The target is a putative nickel-responsive regulator.

Target sequence: MSEIYRFGVSLDKSLIEAFDRHIQSRHYHNRSEALRDLIREELVRKKWTEGGTVAGAVIMTYDHHKRELVNRLLDIQHDFQKTIIASSHVHLDHDHCLEVIAVKGNAADVEQLSLKLKSLVGVKHLSLSISSAE

Starting binder sequence: SKDERIVKKIVKVVEALFAKVLPSVKVSDYVKGDKTFQDLKNQFANLASKLEQDLKENGKDVKKIVLVFILVASIDYIDQIQ

Predicted starting complex, target first:
């Protein structure tokens, strides 16, 4: 059932030279080992973005003086209200708020929430931690 | 100190979320005393481990899973702001 398949690829010289430097920096033994890991990582990432229910948290800081940012944050949170279990915030100082958003939903919705929040001008730091809820 | 002030604010946010998600777990039972960032990270990790052990013994609980990841995300955040 399980077999090793061999195939050749043609790549730009500059691309393969950069890949070989990456292989060396990661202490891979050869190109095949590195490619195997990259293919596995991509397949896992694709499964994550297509996959089922996750639970976790978004933590971020932002400048609360930016009225457009605050309004946009409220709109995004309202749009994702089915994904957001709870949120809490506190003023860190007169320029910054810390917000923690507990999330549960399908991986795509949680990812979209995180990407929309991270993309806002004025969001300084954003951390997302999730795992399968199933 | 600056660290101590920020630590207190992080604890306050996490406590508020625990109260909303699973009020039966009081963060104050696990996070005590004046704290540096390293102390807070250690205490959050200890609480996360206790919740994870409870999940193993008593089965999956989405609220407890969320709380574990609130703690993990808080630790990751502290590392980013240092």
């Amino acid at each position: 059932m399980s077999e090793i398949y061999r195939f050749g690829v043609s790549l730009d010289k500059s691309l393969i030279e950069a890949f070989d430097r990456h292989i060396q920096s990661r202490h891979y033994h050869n190109r095949s080992e590195a490619l195997r890991d990259l293919i596995r990582e991509e397949l896992v990432r694709k499964k994550w973005t297509e996959g089922g229910t996750v639970a976790g948290a978004v933590i971020m800081t932002y400048d609360h003086h930016k009225r457009e940012l605050v309004n946009r944050l409220l709109d995004i949170q309202h749009d994702f209200q089915k994904t957001i279990i709870a949120s809490s915030h506190v003023h860190l100082d007169h320029d910054h708020c810390l917000e923690v958003i507990a999330v549960k939903g399908n991986a795509a919705d949680v990812e979209q929430l995180s990407l929309k929040l991270k993309s806002l001008v004025g969001v300084k730091h954003l951390s997302l931690s999730i795992s399968s809820a199933e | 100190s600056k660290d101590e002030r920020i630590v207190k604010k992080i604890v306050k946010v996490v406590e508020a979320l625990f109260a909303k998600v699973l009020p039966s777990v009081k963060v104050s039972d696990y996070v005590k005393g004046d704290k540096t960032f390293q102390d807070l990270k250690n205490q959050f990790a200890n609480l996360a481990s206790k919740l994870e052990q409870d999940l193993k013994e008593n089965g999956k609980d989405v609220k407890k899973i969320v709380l574990v990841f609130i703690l993990v995300a808080s630790i990751d955040y502290i590392d980013q702001i240092q």

All structures and outcomes described here come from computation, not from measurement.

## Round 1: positions 9 and 77

The binder receives valine in place of Lys9 and leucine in place of Tyr77, and is predicted to bind worse than the starting design. Originally, Lys9 in helix 1 hydrogen-bonds to the backbone of target His91 and Leu92, while Tyr77 in helix 3 rests on target Ile59, Thr61 and Leu98. The variant cannot be placed reliably on the target. Shortening both side chains may weaken two footholds at once. The starting design remains the baseline.

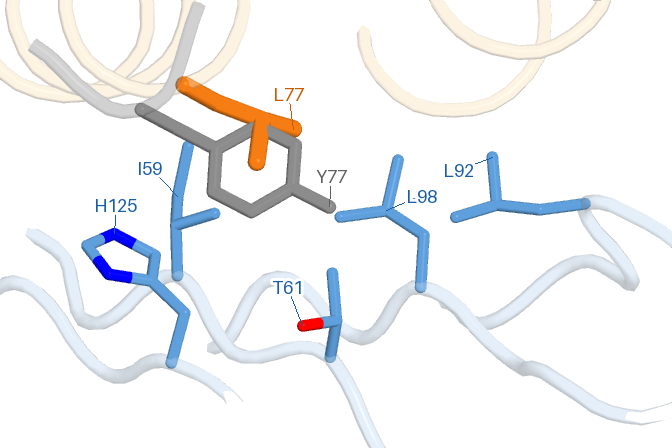
Leucine in place of Tyr77 near target Ile59, Thr61 and Leu98, with the old side chain gray, the new one orange and target residues blue. The close-ups each come from a single predicted structure, whose polar contacts are dashed; a bond that most other predictions lack is treated as absent in the text.

## Round 2: position 16

Leucine in place of Ala16 gives a large predicted gain. In helix 1, alanine only grazes target Ser88, whereas leucine also reaches target His89 and Val90, still lightly. Binder Ile10 and Val13 gain contact with target Leu98, and binder Lys12 with target Val90, although binder Lys9 and Val66 give up some contacts. The larger side chain may therefore help mainly by reseating the helix on the target's strands. Leu16 enters the baseline.

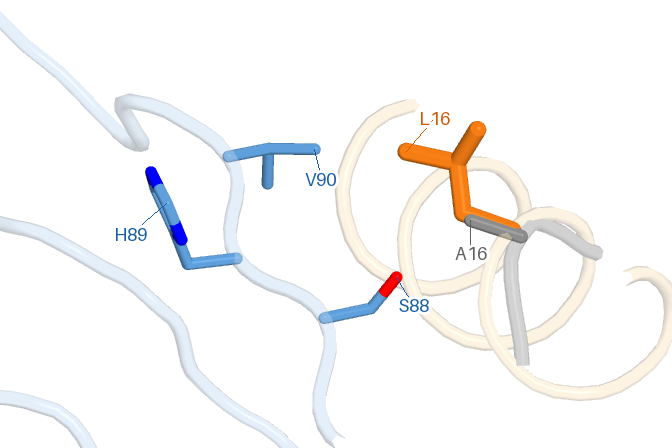
Leucine in place of Ala16 beside target Ser88, His89 and Val90, with the old binder superposed on the new pose.

## Round 3: position 66

With isoleucine in place of Val66, the modelled interaction gets much weaker. In the baseline, this helix 3 valine lies against target Ile85. Isoleucine adds just a methylene group, yet the variant has no dependable binding geometry, so its contacts cannot explain the loss. The baseline is unchanged.

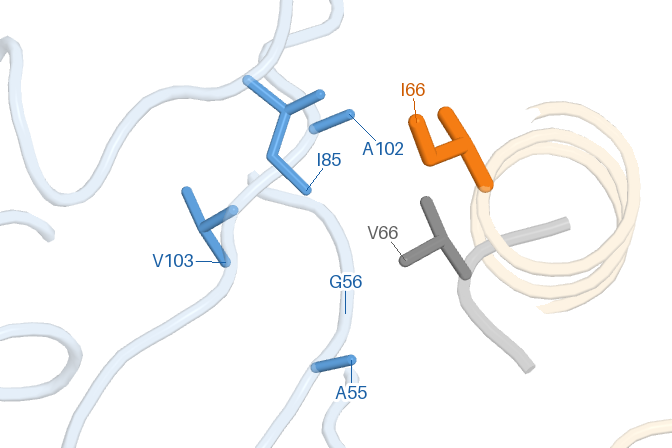
Isoleucine in place of Val66, shown with target Ala55, Gly56, Ile85 and Ala102.

## Round 4: positions 20 and 81

Threonine in place of Lys20, together with leucine in place of Ile81, is predicted to diminish binding sharply. In helix 1, threonine keeps the contact with target Ala86 but lacks lysine's hydrogen bond to the backbone of target Ser87, probably because it is too short. Near the end of helix 3, leucine fails to hold isoleucine's contact with target His125. Either loss could matter, and neither substitution is kept.

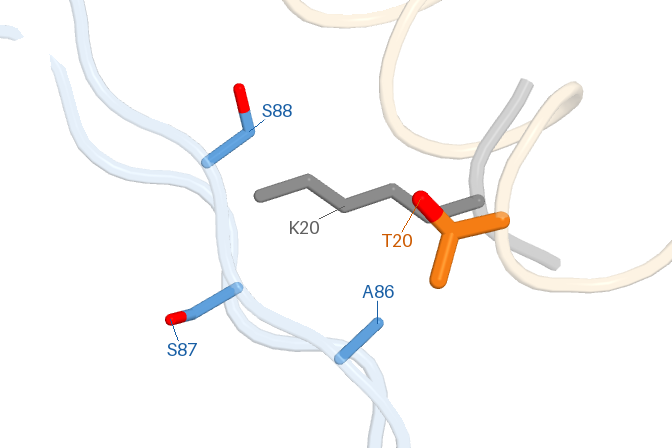
Threonine in place of Lys20 next to target Ala86, Ser87 and Ser88.

## Round 5: positions 66 and 72

This round pairs isoleucine in place of Val66 with tyrosine in place of Val72, and the result is a large predicted gain. Ile66 makes only glancing contacts around target Ala55, Ile85 and Ala102. Position 72, also in helix 3, shifts from target Ser129 to Val44. Binder Leu55 and Ile65 now meet target Trp48, and the backbone of binder Val13 hydrogen-bonds to target Ser88, while contacts with target Ala133 and Glu134 lapse.

Because Ile66 alone fares badly on the same baseline, Tyr72 accounts for the difference from round 3, perhaps by favoring a different seating. Whether Ile66 helps alongside it is unresolved. Both are carried forward.

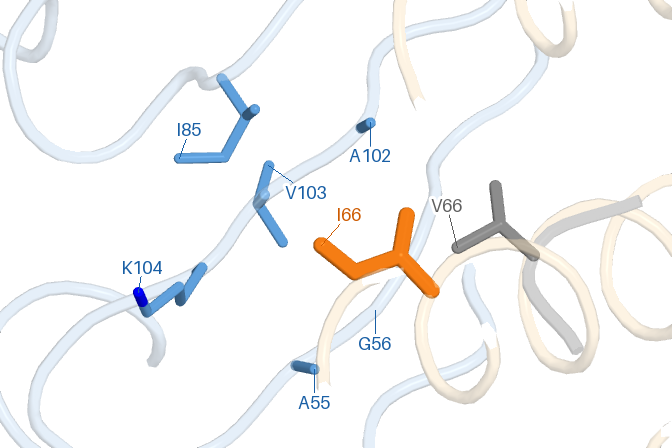
Isoleucine in place of Val66 among target Ala55, Gly56, Ile85, Ala102 and Lys104.

## Round 6: positions 60 and 69

The modelled interaction gets stronger with arginine in place of Lys60 and asparagine in place of Phe69. In the loop before helix 3, Lys60 leans on target Trp48, whereas Arg60 hydrogen-bonds to the backbone of target Ser132 and Glu134. Within helix 3, Asn69 gives up phenylalanine's contacts with target Arg45 and Trp48 but hydrogen-bonds to target Ser129, Ser131 and the Ile130 backbone.

The packing gained in round 5 against target Val44 and Trp48 disappears. The new polar pairings plausibly outweigh it, though neither substitution can be credited alone. Both join the baseline.

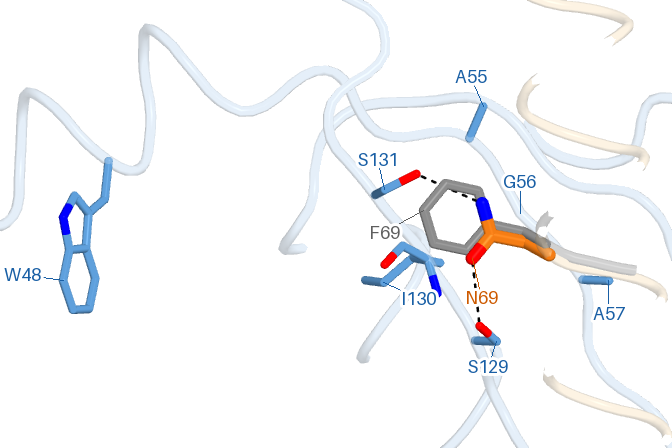
Asparagine in place of Phe69, shown with target Trp48, Gly56, Ser129, Ile130 and Ser131.

## Round 7: positions 5 and 81

Glutamine in place of Arg5 and valine in place of Ile81 leave predicted binding about the same. Early in helix 1, Arg5 hydrogen-bonds to the backbone of target Leu92, while glutamine finds no lasting partner. Valine, beta-branched like isoleucine, preserves the contact with target His125. The arginine's hydrogen bond thus appears dispensable. The baseline stands.

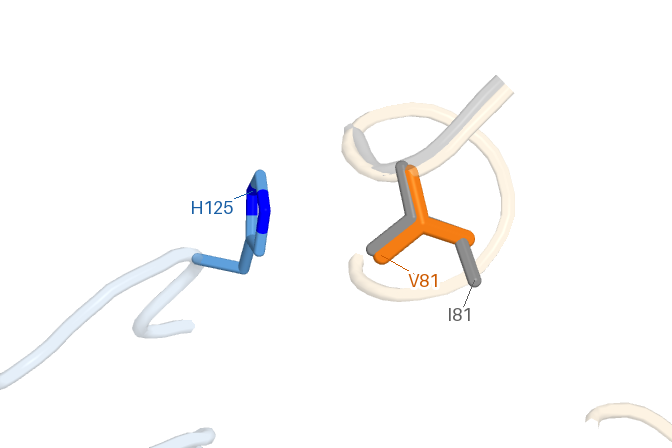
Valine in place of Ile81 beside target His125.

## Round 8: positions 17 and 60

A variant with alanine in place of Leu17 and lysine in place of Arg60 is predicted to bind about as well as the baseline. Leu17 in helix 1 spans target Ala86, Ser87, Val100 and Ala102, of which alanine retains only Val100. Lysine keeps the backbone hydrogen bond to target Glu134 but not that to Ser132. New contacts from binder Ile65 and Ile66 to target Ala55, and from binder Ile70 to target Val100, may compensate. Neither substitution is adopted.

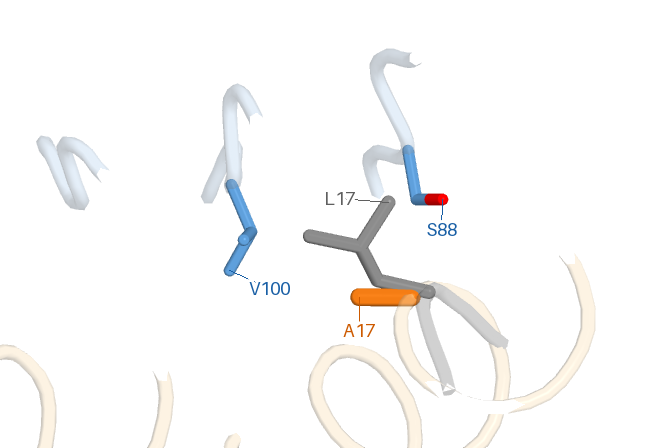
Alanine in place of Leu17 near target Ser88 and Val100, with the old binder superposed on the new pose.

## Round 9: positions 17 and 60

Alanine in place of Leu17, now with phenylalanine in place of Arg60, produces no clear predicted change. Ala17 again reaches only target Val100. Phenylalanine cannot form arginine's side-chain hydrogen bonds and instead lies against target Ala133 and Glu134. This suggests that the binder loop can use either packing or hydrogen bonding at the target's C-terminus. The baseline keeps Leu17 and Arg60.

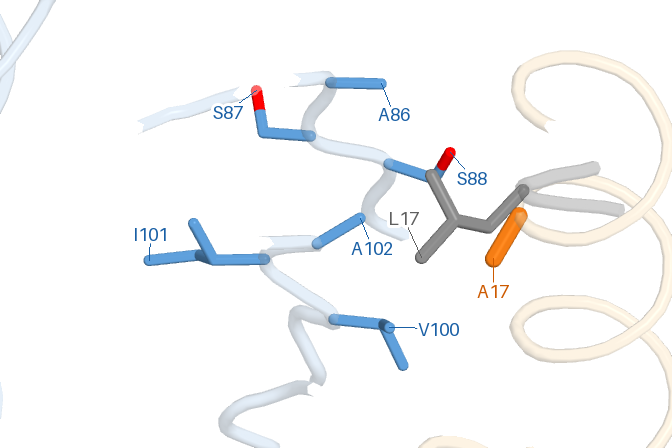
Alanine in place of Leu17, shown with target Ala86, Ser87, Val100 and Ala102.

## Round 10: position 81

Methionine in place of Ile81 is predicted to be neutral. Both side chains contact target His125, so flexible methionine seems able to fill the same role without a beta branch. Elsewhere, binder Tyr77 picks up target Met60, and binder Arg60 loses its packing against target Glu134. Ile81 stays.

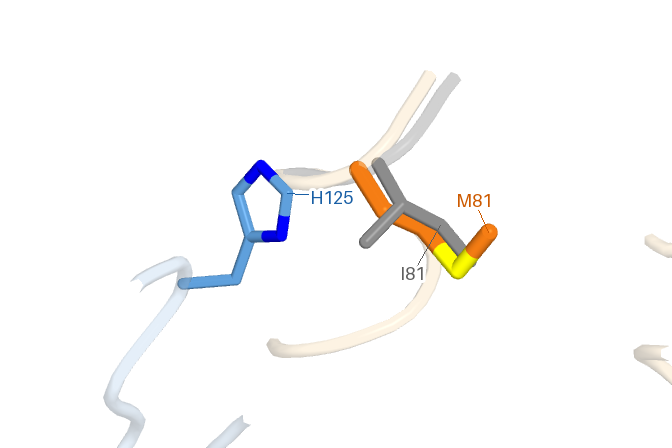
Methionine in place of Ile81 beside target His125, with the old binder superposed on the new pose.

## Round 11: positions 69 and 72

Isoleucine in place of Asn69 and phenylalanine in place of Tyr72 bring a predicted loss. Isoleucine contacts target Ala55 through Ala57, Ser129 and Ser131, but offers none of asparagine's hydrogen bonds. Tyr72 only brushes target Ser129 in this baseline, and phenylalanine has no persistent contact. The backbone of binder Tyr77 also loses its hydrogen bond to target Ser127. Lost polar pairing along this strand is a likely cause, although the substitutions are not tested separately. Both are dropped.

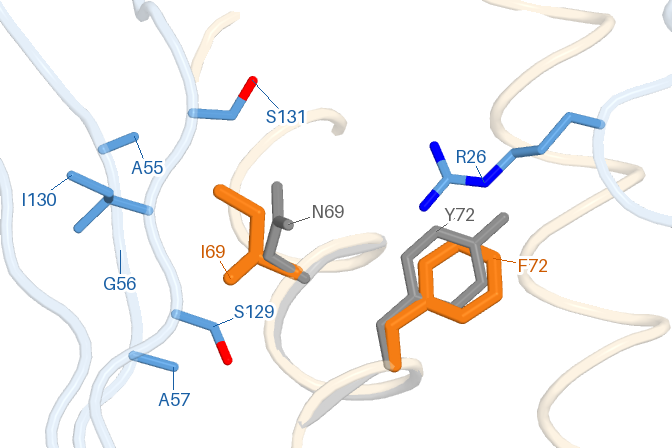
Isoleucine in place of Asn69 and phenylalanine in place of Tyr72 near target Gly56, Ser129 and Ser131, with the old binder superposed on the new pose.

## Round 12: positions 6 and 16

With phenylalanine in place of Ile6 and tyrosine in place of Leu16, the modelled interaction holds steady. Either residue at position 6 contacts target Leu92. Tyrosine settles against target Val90, replacing leucine's light touches along that strand. Helix 1 apparently has room for these aromatic rings but draws no net benefit from the pair, and the baseline is retained.

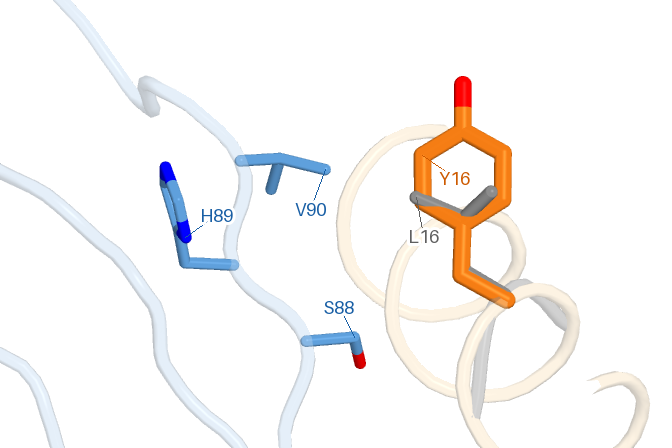
Tyrosine in place of Leu16 alongside target Ser88, His89 and Val90.

## Round 13: position 5

Tyrosine in place of Arg5 makes little difference to predicted binding. Like arginine, tyrosine hydrogen-bonds to the backbone of target Leu92. Taken with round 7, this implies that position 5 does not need a positive charge. Arg5 remains in the baseline.

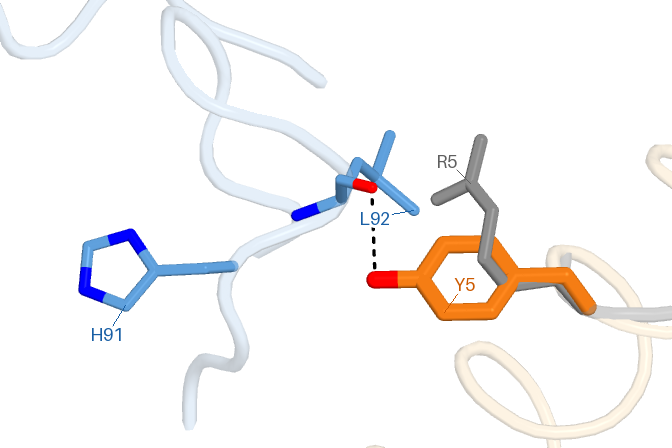
Tyrosine in place of Arg5 near target His91 and Leu92, with the old binder superposed on the new pose.

## Round 14: position 80

Arginine in place of Gln80 yields neither a predicted gain nor a loss. Late in helix 3, glutamine lies against target His125 and hydrogen-bonds to target Ser127 and the Leu126 backbone. Arginine keeps all but the backbone bond, so another long polar side chain seems sufficient. The substitution is not carried forward.

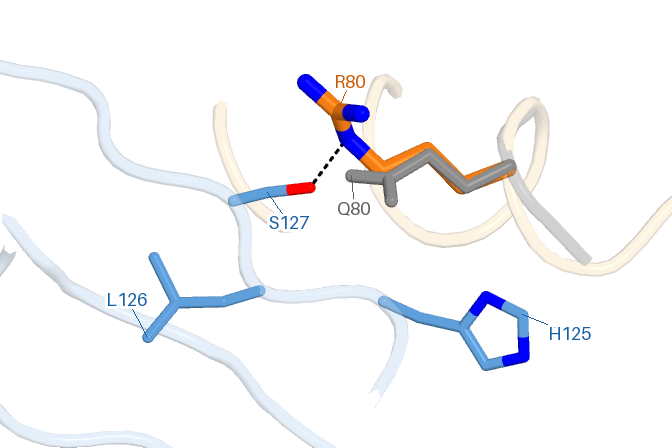
Arginine in place of Gln80 beside target His125, Leu126 and Ser127.

## Round 15: positions 66 and 69

Given valine in place of Ile66 and tyrosine in place of Asn69, the binder is predicted to bind far worse. Valine keeps the contact with target Ala102 and adds Ile85. Tyrosine still hydrogen-bonds to target Ser131, but not to Ser129 or the Ile130 backbone. Binder Tyr77 and Gln80 lose their hydrogen bonds to target Ser127, which pairs instead with the backbone of binder Ala73. The bulky ring may shift helix 3, though a contribution from valine cannot be excluded. Neither is kept.

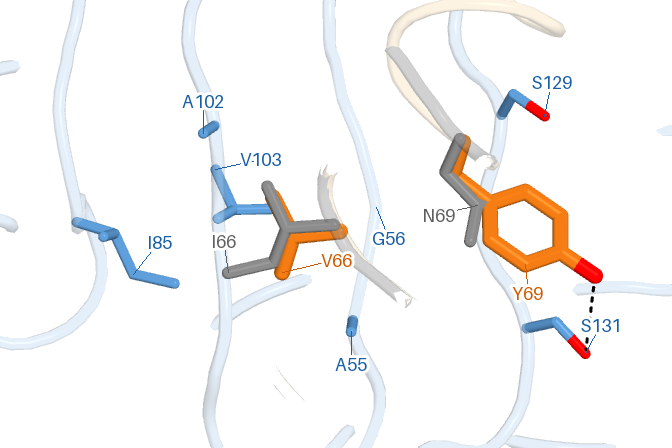
Tyrosine in place of Asn69 and valine in place of Ile66 near target Ile85, Ala102, Ser129 and Ser131, with the old binder superposed on the new pose.

## Round 16: position 72

Alanine in place of Tyr72 leaves the modelled interaction essentially unchanged. Each residue makes only faint contact with target Ser129. The ring that matters in round 5 appears unnecessary here, possibly because its contact with target Val44 is already gone after round 6. The baseline retains Tyr72.

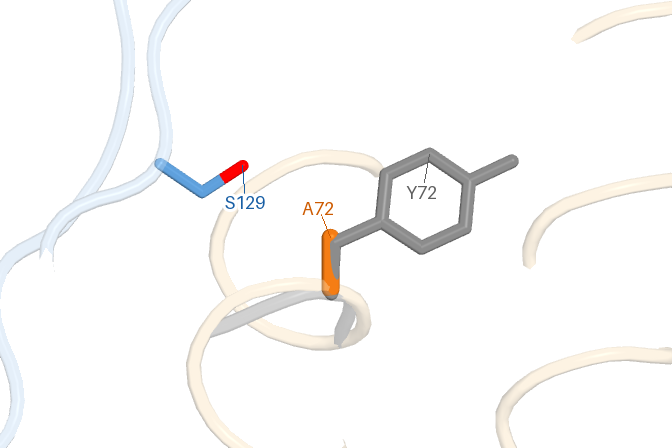
Alanine in place of Tyr72 near target Ser129.

## Round 17: positions 21 and 80

Methionine in place of both Val21 and Gln80 is predicted to diminish binding. Position 21 in helix 1 stays in marginal contact around target Ala86 and Ala102. Met80 lies against target Leu126 and Ser127 without glutamine's hydrogen bonds, and the backbone of binder Tyr77 loses its bond to that serine. Missing polarity may explain the loss, but helix 1 also changes, with binder Lys20 no longer resting on target Ala86. The baseline stands.

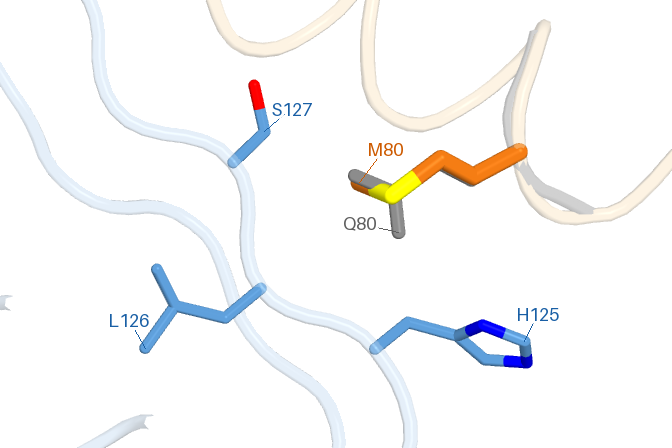
Methionine in place of Gln80 beside target His125, Leu126 and Ser127, with the old binder superposed on the new pose.

## Final design and target preferences

The best design overall is the baseline set in round 6, which differs from the start by Leu16, Arg60, Ile66, Asn69 and Tyr72. It is predicted to bind far better than the starting design, with a confidently modelled interface.

Final binder sequence: SKDERIVKKIVKVVELLFAKVLPSVKVSDYVKGDKTFQDLKNQFANLASKLEQDLKENGRDVKKIILVNILYASIDYIDQIQ

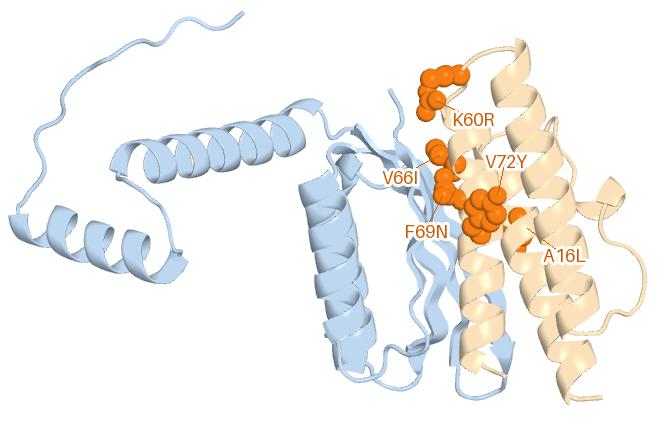
The final complex, with the target pale blue, the binder pale orange and side chains that differ from the start as orange spheres.

The predictions favor two helices laid across the target's strands, with nonpolar contacts in the middle. Binder Ile10, Val13 and Leu17 cover the patch around target Val90, Leu98 and Val100, and leucine is preferred to alanine at binder position 16. On helix 3, Ile66 meets target Ala102, Ile70 and Ala73 meet target Ala57, and Tyr77 covers target Ile59 and Leu98 while hydrogen-bonding to Thr61.

Around this patch, the predictions favor polar side chains: binder Lys9 and Lys20 reaching the backbone of target His91 and Ser87, a compact asparagine at 69 for target Ser129 and Ser131, and glutamine or arginine at 80 for target Ser127. Isoleucine, valine or methionine at 81 maintains contact with target His125. Binder positions 5, 6, 17, 60 and 72 tolerate the alternatives tried in the final background.

The predictions disfavor variants with isoleucine or tyrosine at 69, methionine at 80, leucine at 81, or shorter side chains at 9, 20 and 77. Each of these cautions rests on a paired substitution, so the individual effects remain uncertain.